# Minibinder variants against a bacterial DUF3168 domain-containing protein

Target sequence: MNPKLAKWETRLHKLVREIDHHLENRYGDVWPLHPSRPKRGAAANPQYDGLFRVTAAFSAGYGSHLGPGYIVQIEIVTLSKVPADIREKIEQEAVDMLRAGLPEAFPGRELSVERDGPVFKIFGDLSID

Starting binder sequence: SLFDYLLEIFGDPRLQRIIERRGNNLEKVIKQLEELKEIFEMSDELYEIIKQRAIRVYKKMQQ

This is the structural model for those sequences.
């Protein structure tokens, strides 16, 4: 793996974990956890436990109008109905944190975050020189 | 309605869970409920109902 790319992904995953911890602290007790989902702290990787699954992964962007970038998914893992306006407020909070953290994760890169269907995408200057 | 939805979500069992997860610390519970009031845009009426439920559940848990 390219060393620069590895550093970006390490910092992005740290940021994503920070966002996950924030959402769990504020909202993690509001809805019942999906019965099949491990309780917070039960898994080594926090994307596999608790109420929120916050993940980031690179996508080459085939078929996407935004092109290549990092797909960020924010999922509330519950069987309860979550009203769309409440879900959108929580997602916006997460996206605001993501945007604020991007300069540290990707130093010197001009990047954007936009919704891409059910997920968000980090895209822009991701060239490796 | 959002009023009825939130009133149903924040019933006694859910509030007991919230209290337990905040270490049986009522001050921390009320702080969290204040944050949720703002984010979910609860009316003062709805918030007060939920807050009084939380206080009642908390007191019952201390027996």
């Amino acid at each position: 793996m390219n060393p620069k790319l590895a550093k970006w992904e390490t910092r992005l995953h740290k940021l994503v974990r920070e966002i996950d911890h924030h959402l769990e602290n504020r909202y993690g007790d509001v809805w019942p956890l999906h019965p099949s989902r491990p309780k917070r702290g039960a898994a080594a990787n926090p994307q596999y436990d608790g109420l929120f699954r916050v993940t980031a992964a690179f996508s080459a962007g085939y078929g996407s109008h935004l092109g290549p970038g990092y797909i960020v998914q924010i999922e509330i893992v519950t069987l309860s109905k979550v009203p769309a306006d409440i879900r959108e407020k929580i997602e916006q909070e997460a996206v605001d944190m993501l945007r604020a953290g991007l300069p540290e994760a990707f130093p010197g890169r001009e990047l954007s975050v936009e919704r891409d269907g059910p997920v968000f995408k980090i895209f822009g200057d991701l060239s490796i020189d | 309605s959002l009023f009825d939805y939130l009133l149903e979500i924040f019933g006694d069992p859910r509030l007991q869970r919230i209290i337990e997860r905040r270490g049986n610390n009522l001050e921390k519970v009320i702080k969290q409920l204040e944050e949720l009031k703002e984010i979910f845009e609860m009316s003062d009426e709805l918030y007060e109902i939920i807050k009084q439920r939380a206080i009642r559940v908390y007191k019952k848990m201390q027996q």

All structures and binding outcomes described here come from computation, and none has been measured.

## Binder side chains facing target V30 and W31

The first variant makes the replacement F40→V in helix 3 of the starting binder, where the phenylalanine rests against target Y27, V30, W31 and I86. The result is a large predicted loss, so the starting design remains the template, the best design so far on which each variant is built and judged. The valine variant cannot be placed on the target reliably, probably because its short side chain cannot span this hydrophobic patch.

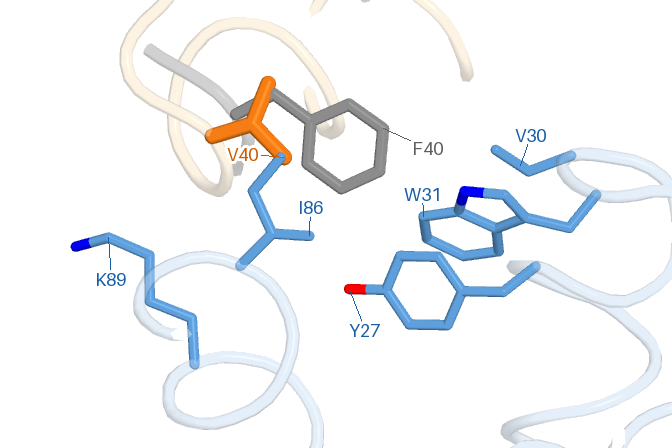
Binder F40→V beside target Y27, V30, W31 and I86, with the old side chain in gray, the new one in orange and target residues in blue. Throughout, dashed lines are the polar contacts of just the one model drawn; only those that persist from model to model count as bonds in the text.

In binder helix 2, R14→M replaces an arginine that hydrogen-bonds to the backbone of target D29 and lies against target V30 and P32. This is computed to be favorable, and M14 enters the template. Methionine keeps only the V30 contact, while binder R17 and R21 gain hydrogen bonds to the target backbone at D29 and N25, respectively. The benefit may come from these neighbors more than from methionine itself.

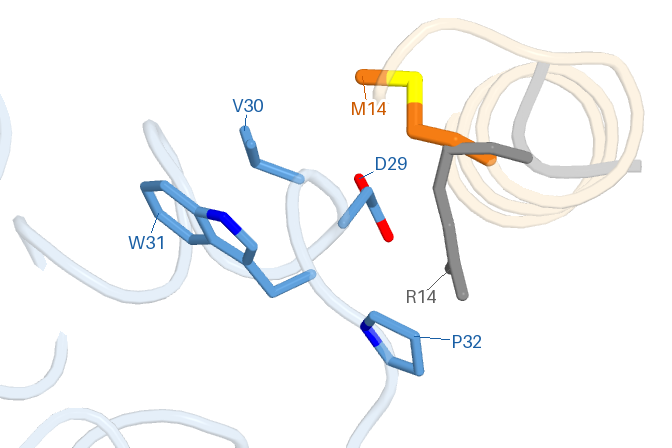
Binder R14→M with target D29, V30, W31 and P32.

Binder Y5, in helix 1, hydrogen-bonds to target W31 and the backbone of target K81, and leans on K81 and P83. Y5→K is predicted to be strongly deleterious. Lysine still touches target P83 but makes neither hydrogen bond. A flexible, charged chain seems a poor substitute for a rigid ring that offers both a flat surface and a positioned hydroxyl.

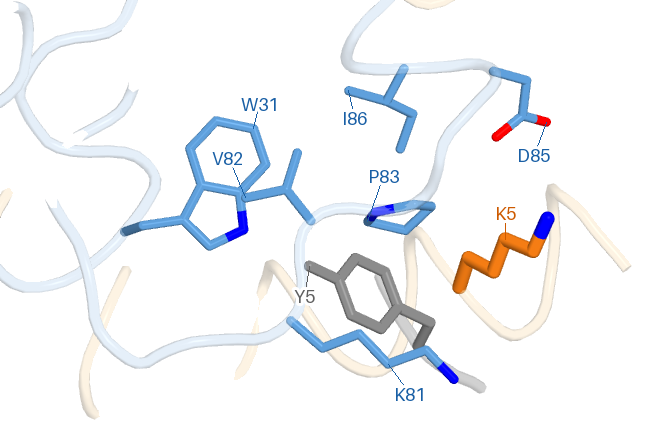
Binder Y5→K among target W31, K81, P83 and I86.

F40→Q puts an amide in place of the binder ring that, in the current template, contacts target Y27, V30 and I86. The predicted loss is large. No dependable binding arrangement emerges, plausibly because burying a polar amide among these residues costs it its hydrogen bonds to water.

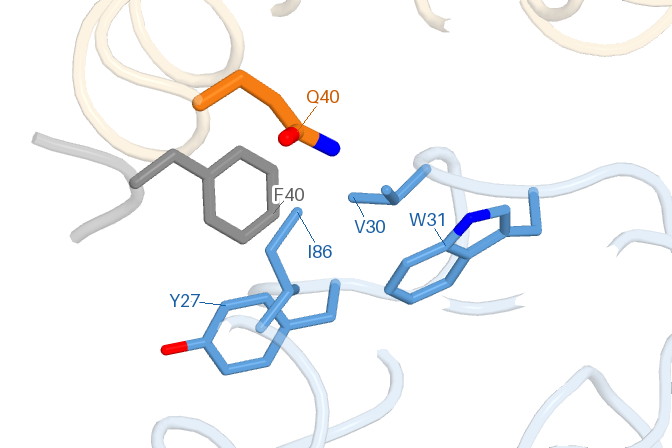
Binder F40→Q facing target Y27, V30, W31 and I86.

With M14→Q, the binder exchanges a methionine that touches target V30 for a polar residue of similar length. The replacement is computed to be unfavorable. Glutamine keeps that contact and hydrogen-bonds to the backbone of target D29, but binder R17 loses its hold on D29 and binder R21 its bond to target N25. Binder positions 14 and 17 may compete for the same stretch of backbone, so a new hydrogen bond need not be a net benefit.

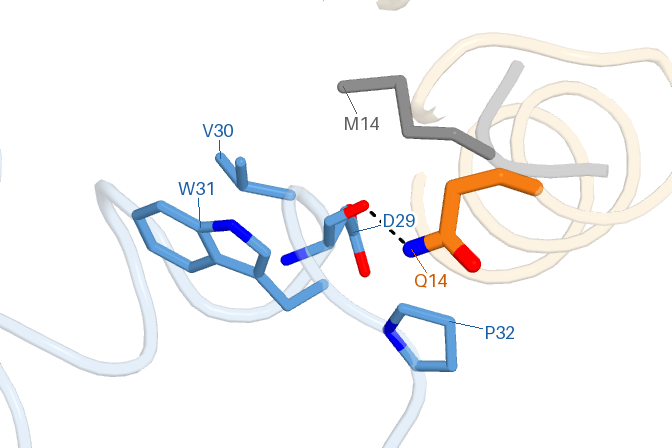
Binder M14→Q next to target D29, V30 and P32.

## Binder helix 2 and the helices on either side

R17→K + E35→K changes a binder arginine that lies against target D29 and bonds to its backbone, along with a glutamate that only grazes target R26. Together they give a large predicted loss, and the binder's placement becomes uncertain. Lysine may fail to reproduce arginine's hydrogen bonding, or K35 may repel target R26; this variant cannot separate the two.

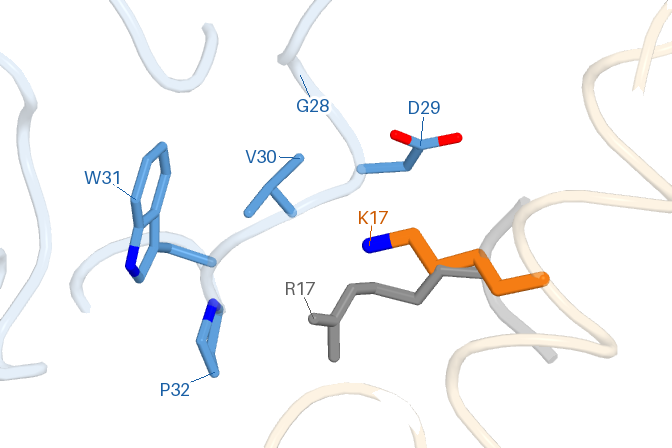
Binder R17→K along the target loop from G28 to P32.

F40→L offers an aliphatic side chain where the binder's ring meets target Y27, V30 and I86. It is computed to be highly unfavorable. Leucine reaches only I86. Taken with the valine and glutamine results, this suggests that hydrophobicity alone is insufficient and that the ring's breadth is what bridges the patch.

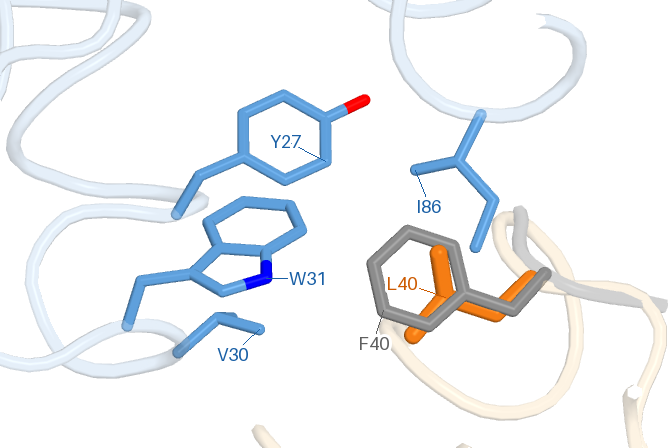
Binder F40→L with target Y27, V30, W31 and I86.

Binder R21 forms a salt bridge with target D29 and hydrogen-bonds to the target backbone at E24 and N25. R21→M brings a predicted loss. Methionine stays against D29 but cannot make those polar interactions, and binder R22 also loses its bond to target N25. Giving these up with no polar contact in return is the likely cost.

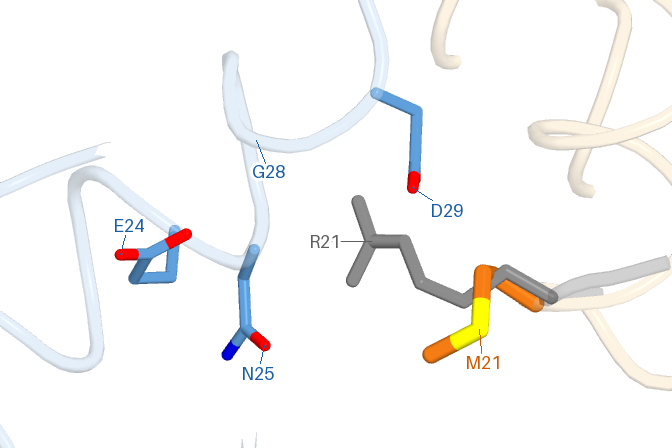
Binder R21→M near target E24, N25, G28 and D29.

Y5→F + E41→D removes the hydroxyl from the binder tyrosine that bonds to target W31 and K81, and shortens the glutamate that pairs with target K89. The pair is predicted to be strongly deleterious, with no well-defined complex. The missing hydroxyl is a reasonable suspect, since Y5→K also loses those bonds, but the shorter acid may contribute.

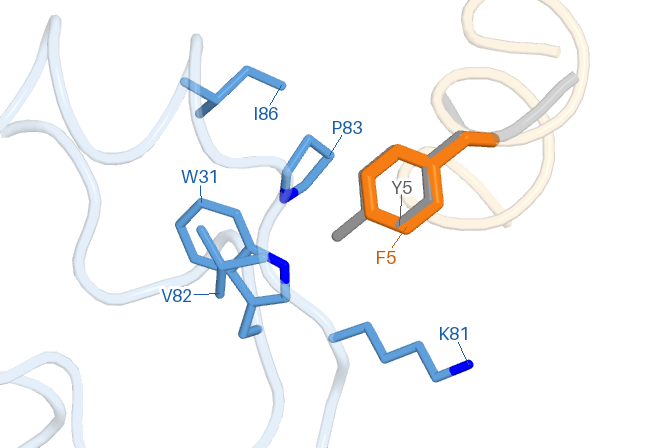
Binder Y5→F beside target W31, K81, P83 and I86.

In L6→R + R17→M, the binder leucine being replaced makes only light contact with target I86, while the arginine bonds to the backbone of target D29. A large predicted loss follows, and the variant has no reliable position on the target. A charge near the hydrophobic patch could be responsible, as could methionine's inability to donate the hydrogen bond.

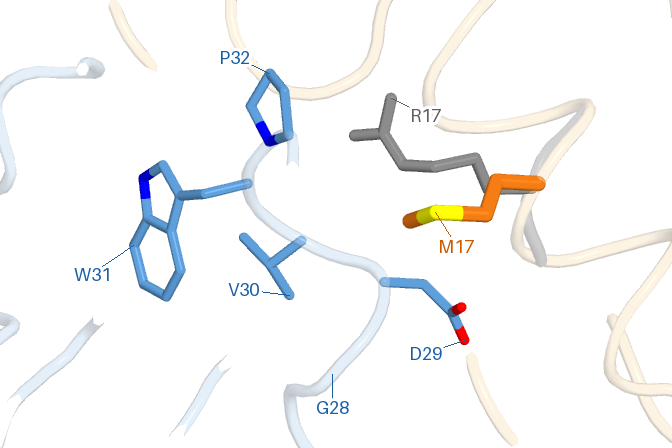
Binder R17→M near target D29, V30 and P32, with the variant overlaid on the template's pose.

Y5→L + I39→D alters the binder tyrosine that engages target W31, K81 and P83, and an isoleucine resting on target R26 and Y27. This combination is computed to be very unfavorable. There is no trustworthy complex to inspect, but leucine cannot make tyrosine's hydrogen bonds and aspartate is a poor partner for an aromatic face, so either could be at fault.

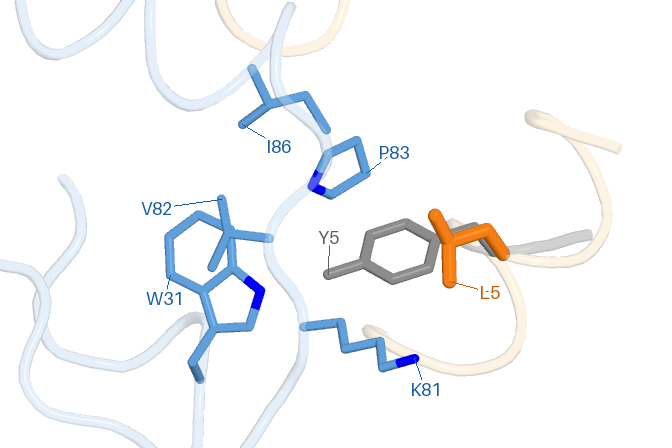
Binder Y5→L near target W31, K81 and P83, with the variant superposed on the template's pose.

The single replacement R17→V shortens the binder side chain that lies along target D29 and bonds to its backbone. The predicted loss is large, and the binding mode is left unresolved. This template appears to depend on the reach or hydrogen bonding of R17, although valine's low helix propensity could also matter.

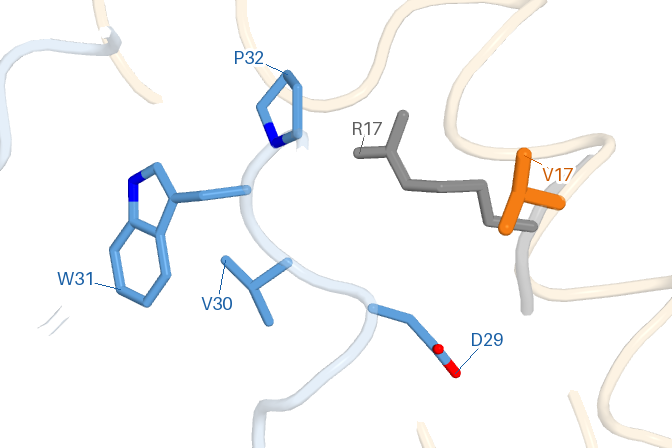
Binder R17→V with target D29, V30, W31 and P32.

## The charged sites at target R26, D29 and K89

N25→D + E41→N changes two binder loop residues: N25 has no consistent target contact, and E41 forms a salt bridge with target K89. The variant is predicted to be neutral and is not carried forward. N41 only brushes K89, but the backbone of binder I39 now hydrogen-bonds to that lysine, and binder F40 regains contact with target W31. The salt bridge seems dispensable, at least when other contacts compensate.

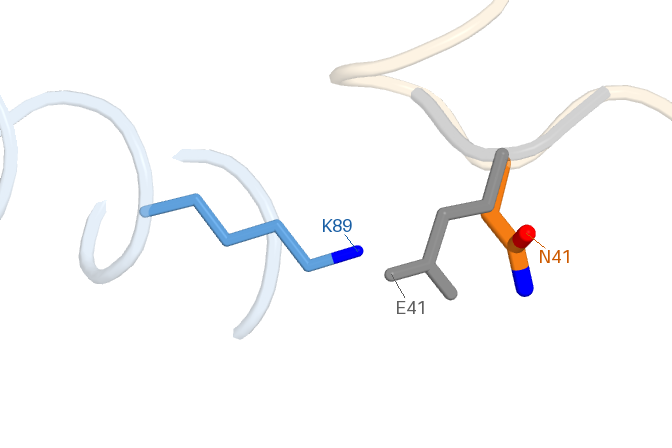
Binder E41→N opposite target K89.

R21→N + Q32→R replaces the binder arginine that engages target E24, N25 and D29, and a helix 3 glutamine that bonds to the backbone of target R26. The outcome is a predicted gain, and both replacements join M14 in the template. N21 hardly reaches D29, but R32 keeps the R26 bond and adds a salt bridge to D29. Binder R22 also pairs with D29, while binder R17 shifts toward target P32. The acid may be better served by this arrangement of arginines, though neither replacement can be credited alone.

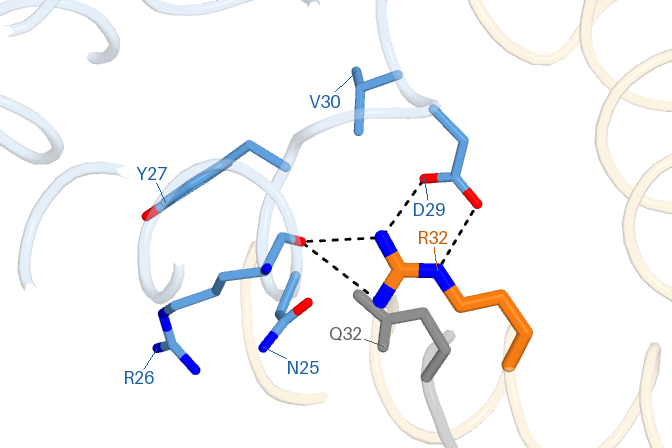
Binder Q32→R among target N25, R26, Y27 and D29.

R22→Q + I39→D acts on a binder arginine now paired with target D29 and on the isoleucine covering target R26 and Y27. It is predicted to be strongly deleterious. Q22 makes no lasting target contact. D39 gains a salt bridge to target R26 and, through its backbone, a hydrogen bond to target K89, but leaves Y27. These new polar contacts apparently cannot repay the lost packing, the lost D29 pairing, or both.

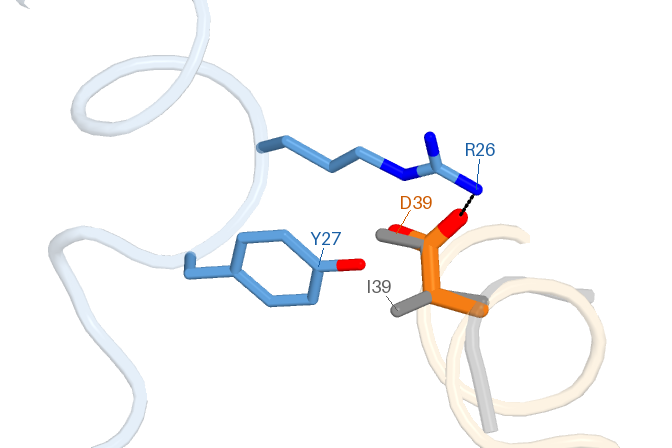
Binder I39→D against target R26 and Y27.

## Target I86 and the loop from D29 to P32

Near the start of binder helix 1, L2→N replaces a leucine that sits against target I86. The change is computed to be unfavorable. Asparagine hydrogen-bonds to target D85 instead, which is probably worth less than nonpolar cover for I86, since water can satisfy the same polar groups.

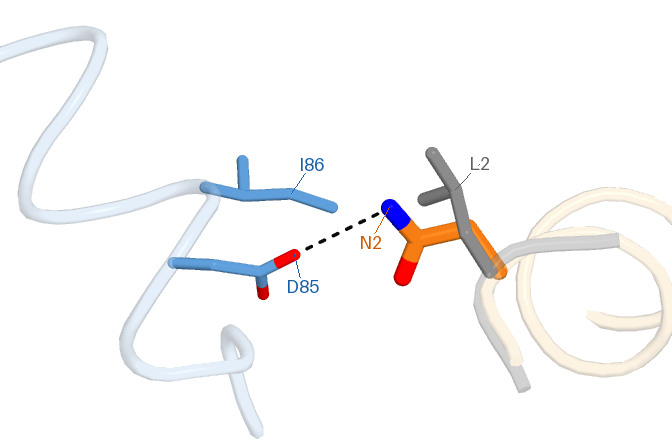
Binder L2→N beside target D85 and I86.

In the current template, binder R17 bonds to the backbone of target V30 and touches target P32. R17→Y is predicted to make little difference, and the template keeps arginine. Tyrosine lies against target D29, while binder F10 gains contact with target V30 and binder M14 with target W31. The added packing may offset the missing hydrogen bond.

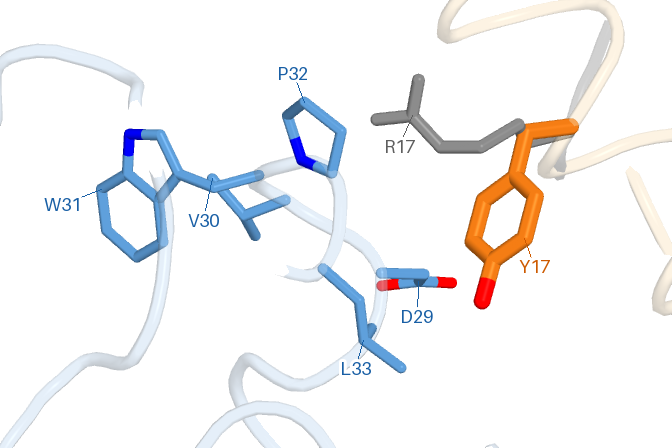
Binder R17→Y along the target segment from D29 to L33.

R17→V + E20→K replaces the same binder arginine, at target V30 and P32, together with a glutamate that has no stable target contact. This gives a predicted loss. Neither new residue engages the target consistently, although binder F10 and M14 gain contacts with the loop. Valine may be too short where arginine and tyrosine can reach, in line with R17→V alone, but an effect of K20 cannot be excluded.

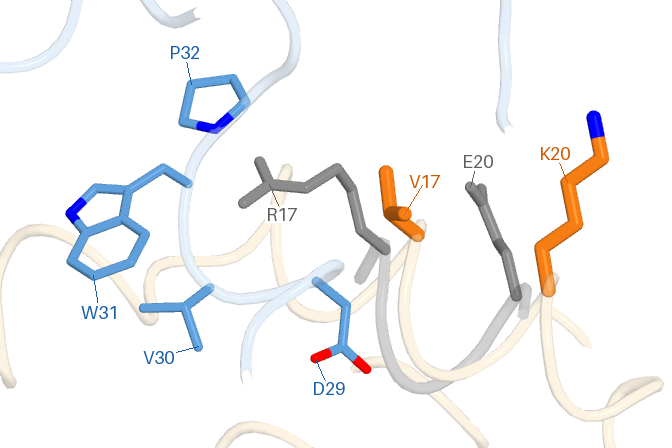
Binder R17→V + E20→K with target D29, V30, W31 and P32.

M14→R returns the starting residue to a binder position where methionine touches target V30. It is predicted to be beneficial and becomes part of the template. Arginine contacts target V30 and P32 and bonds to the backbone of D29. Binder F10 regains V30, while binder R17 leaves P32 and sits near the like charge of target K39. The opposite replacement is favorable in the starting design, so context appears to decide: here R17 has already released the D29 backbone, which R14 can perhaps take at little cost.

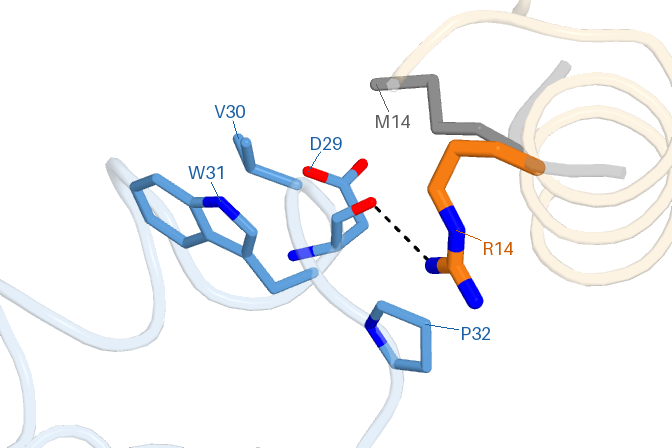
Binder M14→R next to target D29, V30, W31 and P32.

## The interface as a whole

The best design overall has this sequence: SLFDYLLEIFGDPRLQRIIENRGNNLEKVIKRLEELKEIFEMSDELYEIIKQRAIRVYKKMQQ

It differs from the start only by R21→N + Q32→R, yet shows a large predicted gain over it, with a confidently modelled interface.

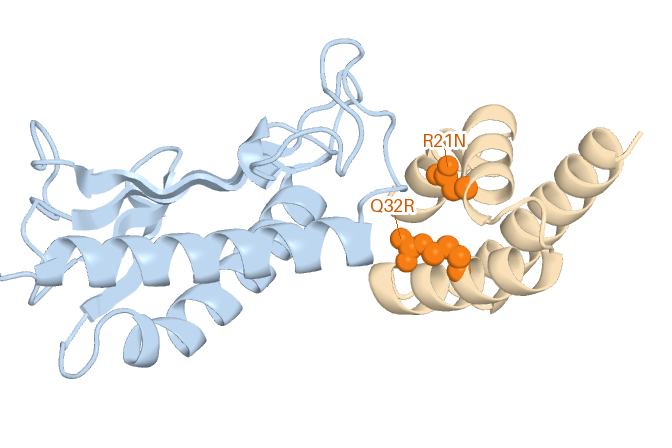
The final complex, with the target in pale blue, the binder in pale orange and the side chains changed by R21→N + Q32→R as orange spheres.

The predictions favor a binder with two aromatic anchors. Phenylalanine at position 40 spans target Y27, V30 and I86, while tyrosine at position 5 lies on target P83 and hydrogen-bonds to target W31 and the K81 backbone. Nonpolar residues support them: leucine at position 2 against target I86 and, on evidence from paired replacements only, isoleucine at position 39 against target R26 and Y27.

Around target D29, the predictions favor arginines at binder positions 22 and 32 for salt bridges and, once N21 and R32 are present, at position 14 for a backbone hydrogen bond. Binder position 17 does best with a large side chain, arginine or tyrosine, whereas the salt bridge from binder position 41 appears optional.

The predictions argue against smaller or polar residues at binder position 40, giving up tyrosine at 5, valine at 17, and removing a positive partner of target D29 without supplying another. They also disfavor trading nonpolar packing on target I86, and possibly Y27, for a new polar contact.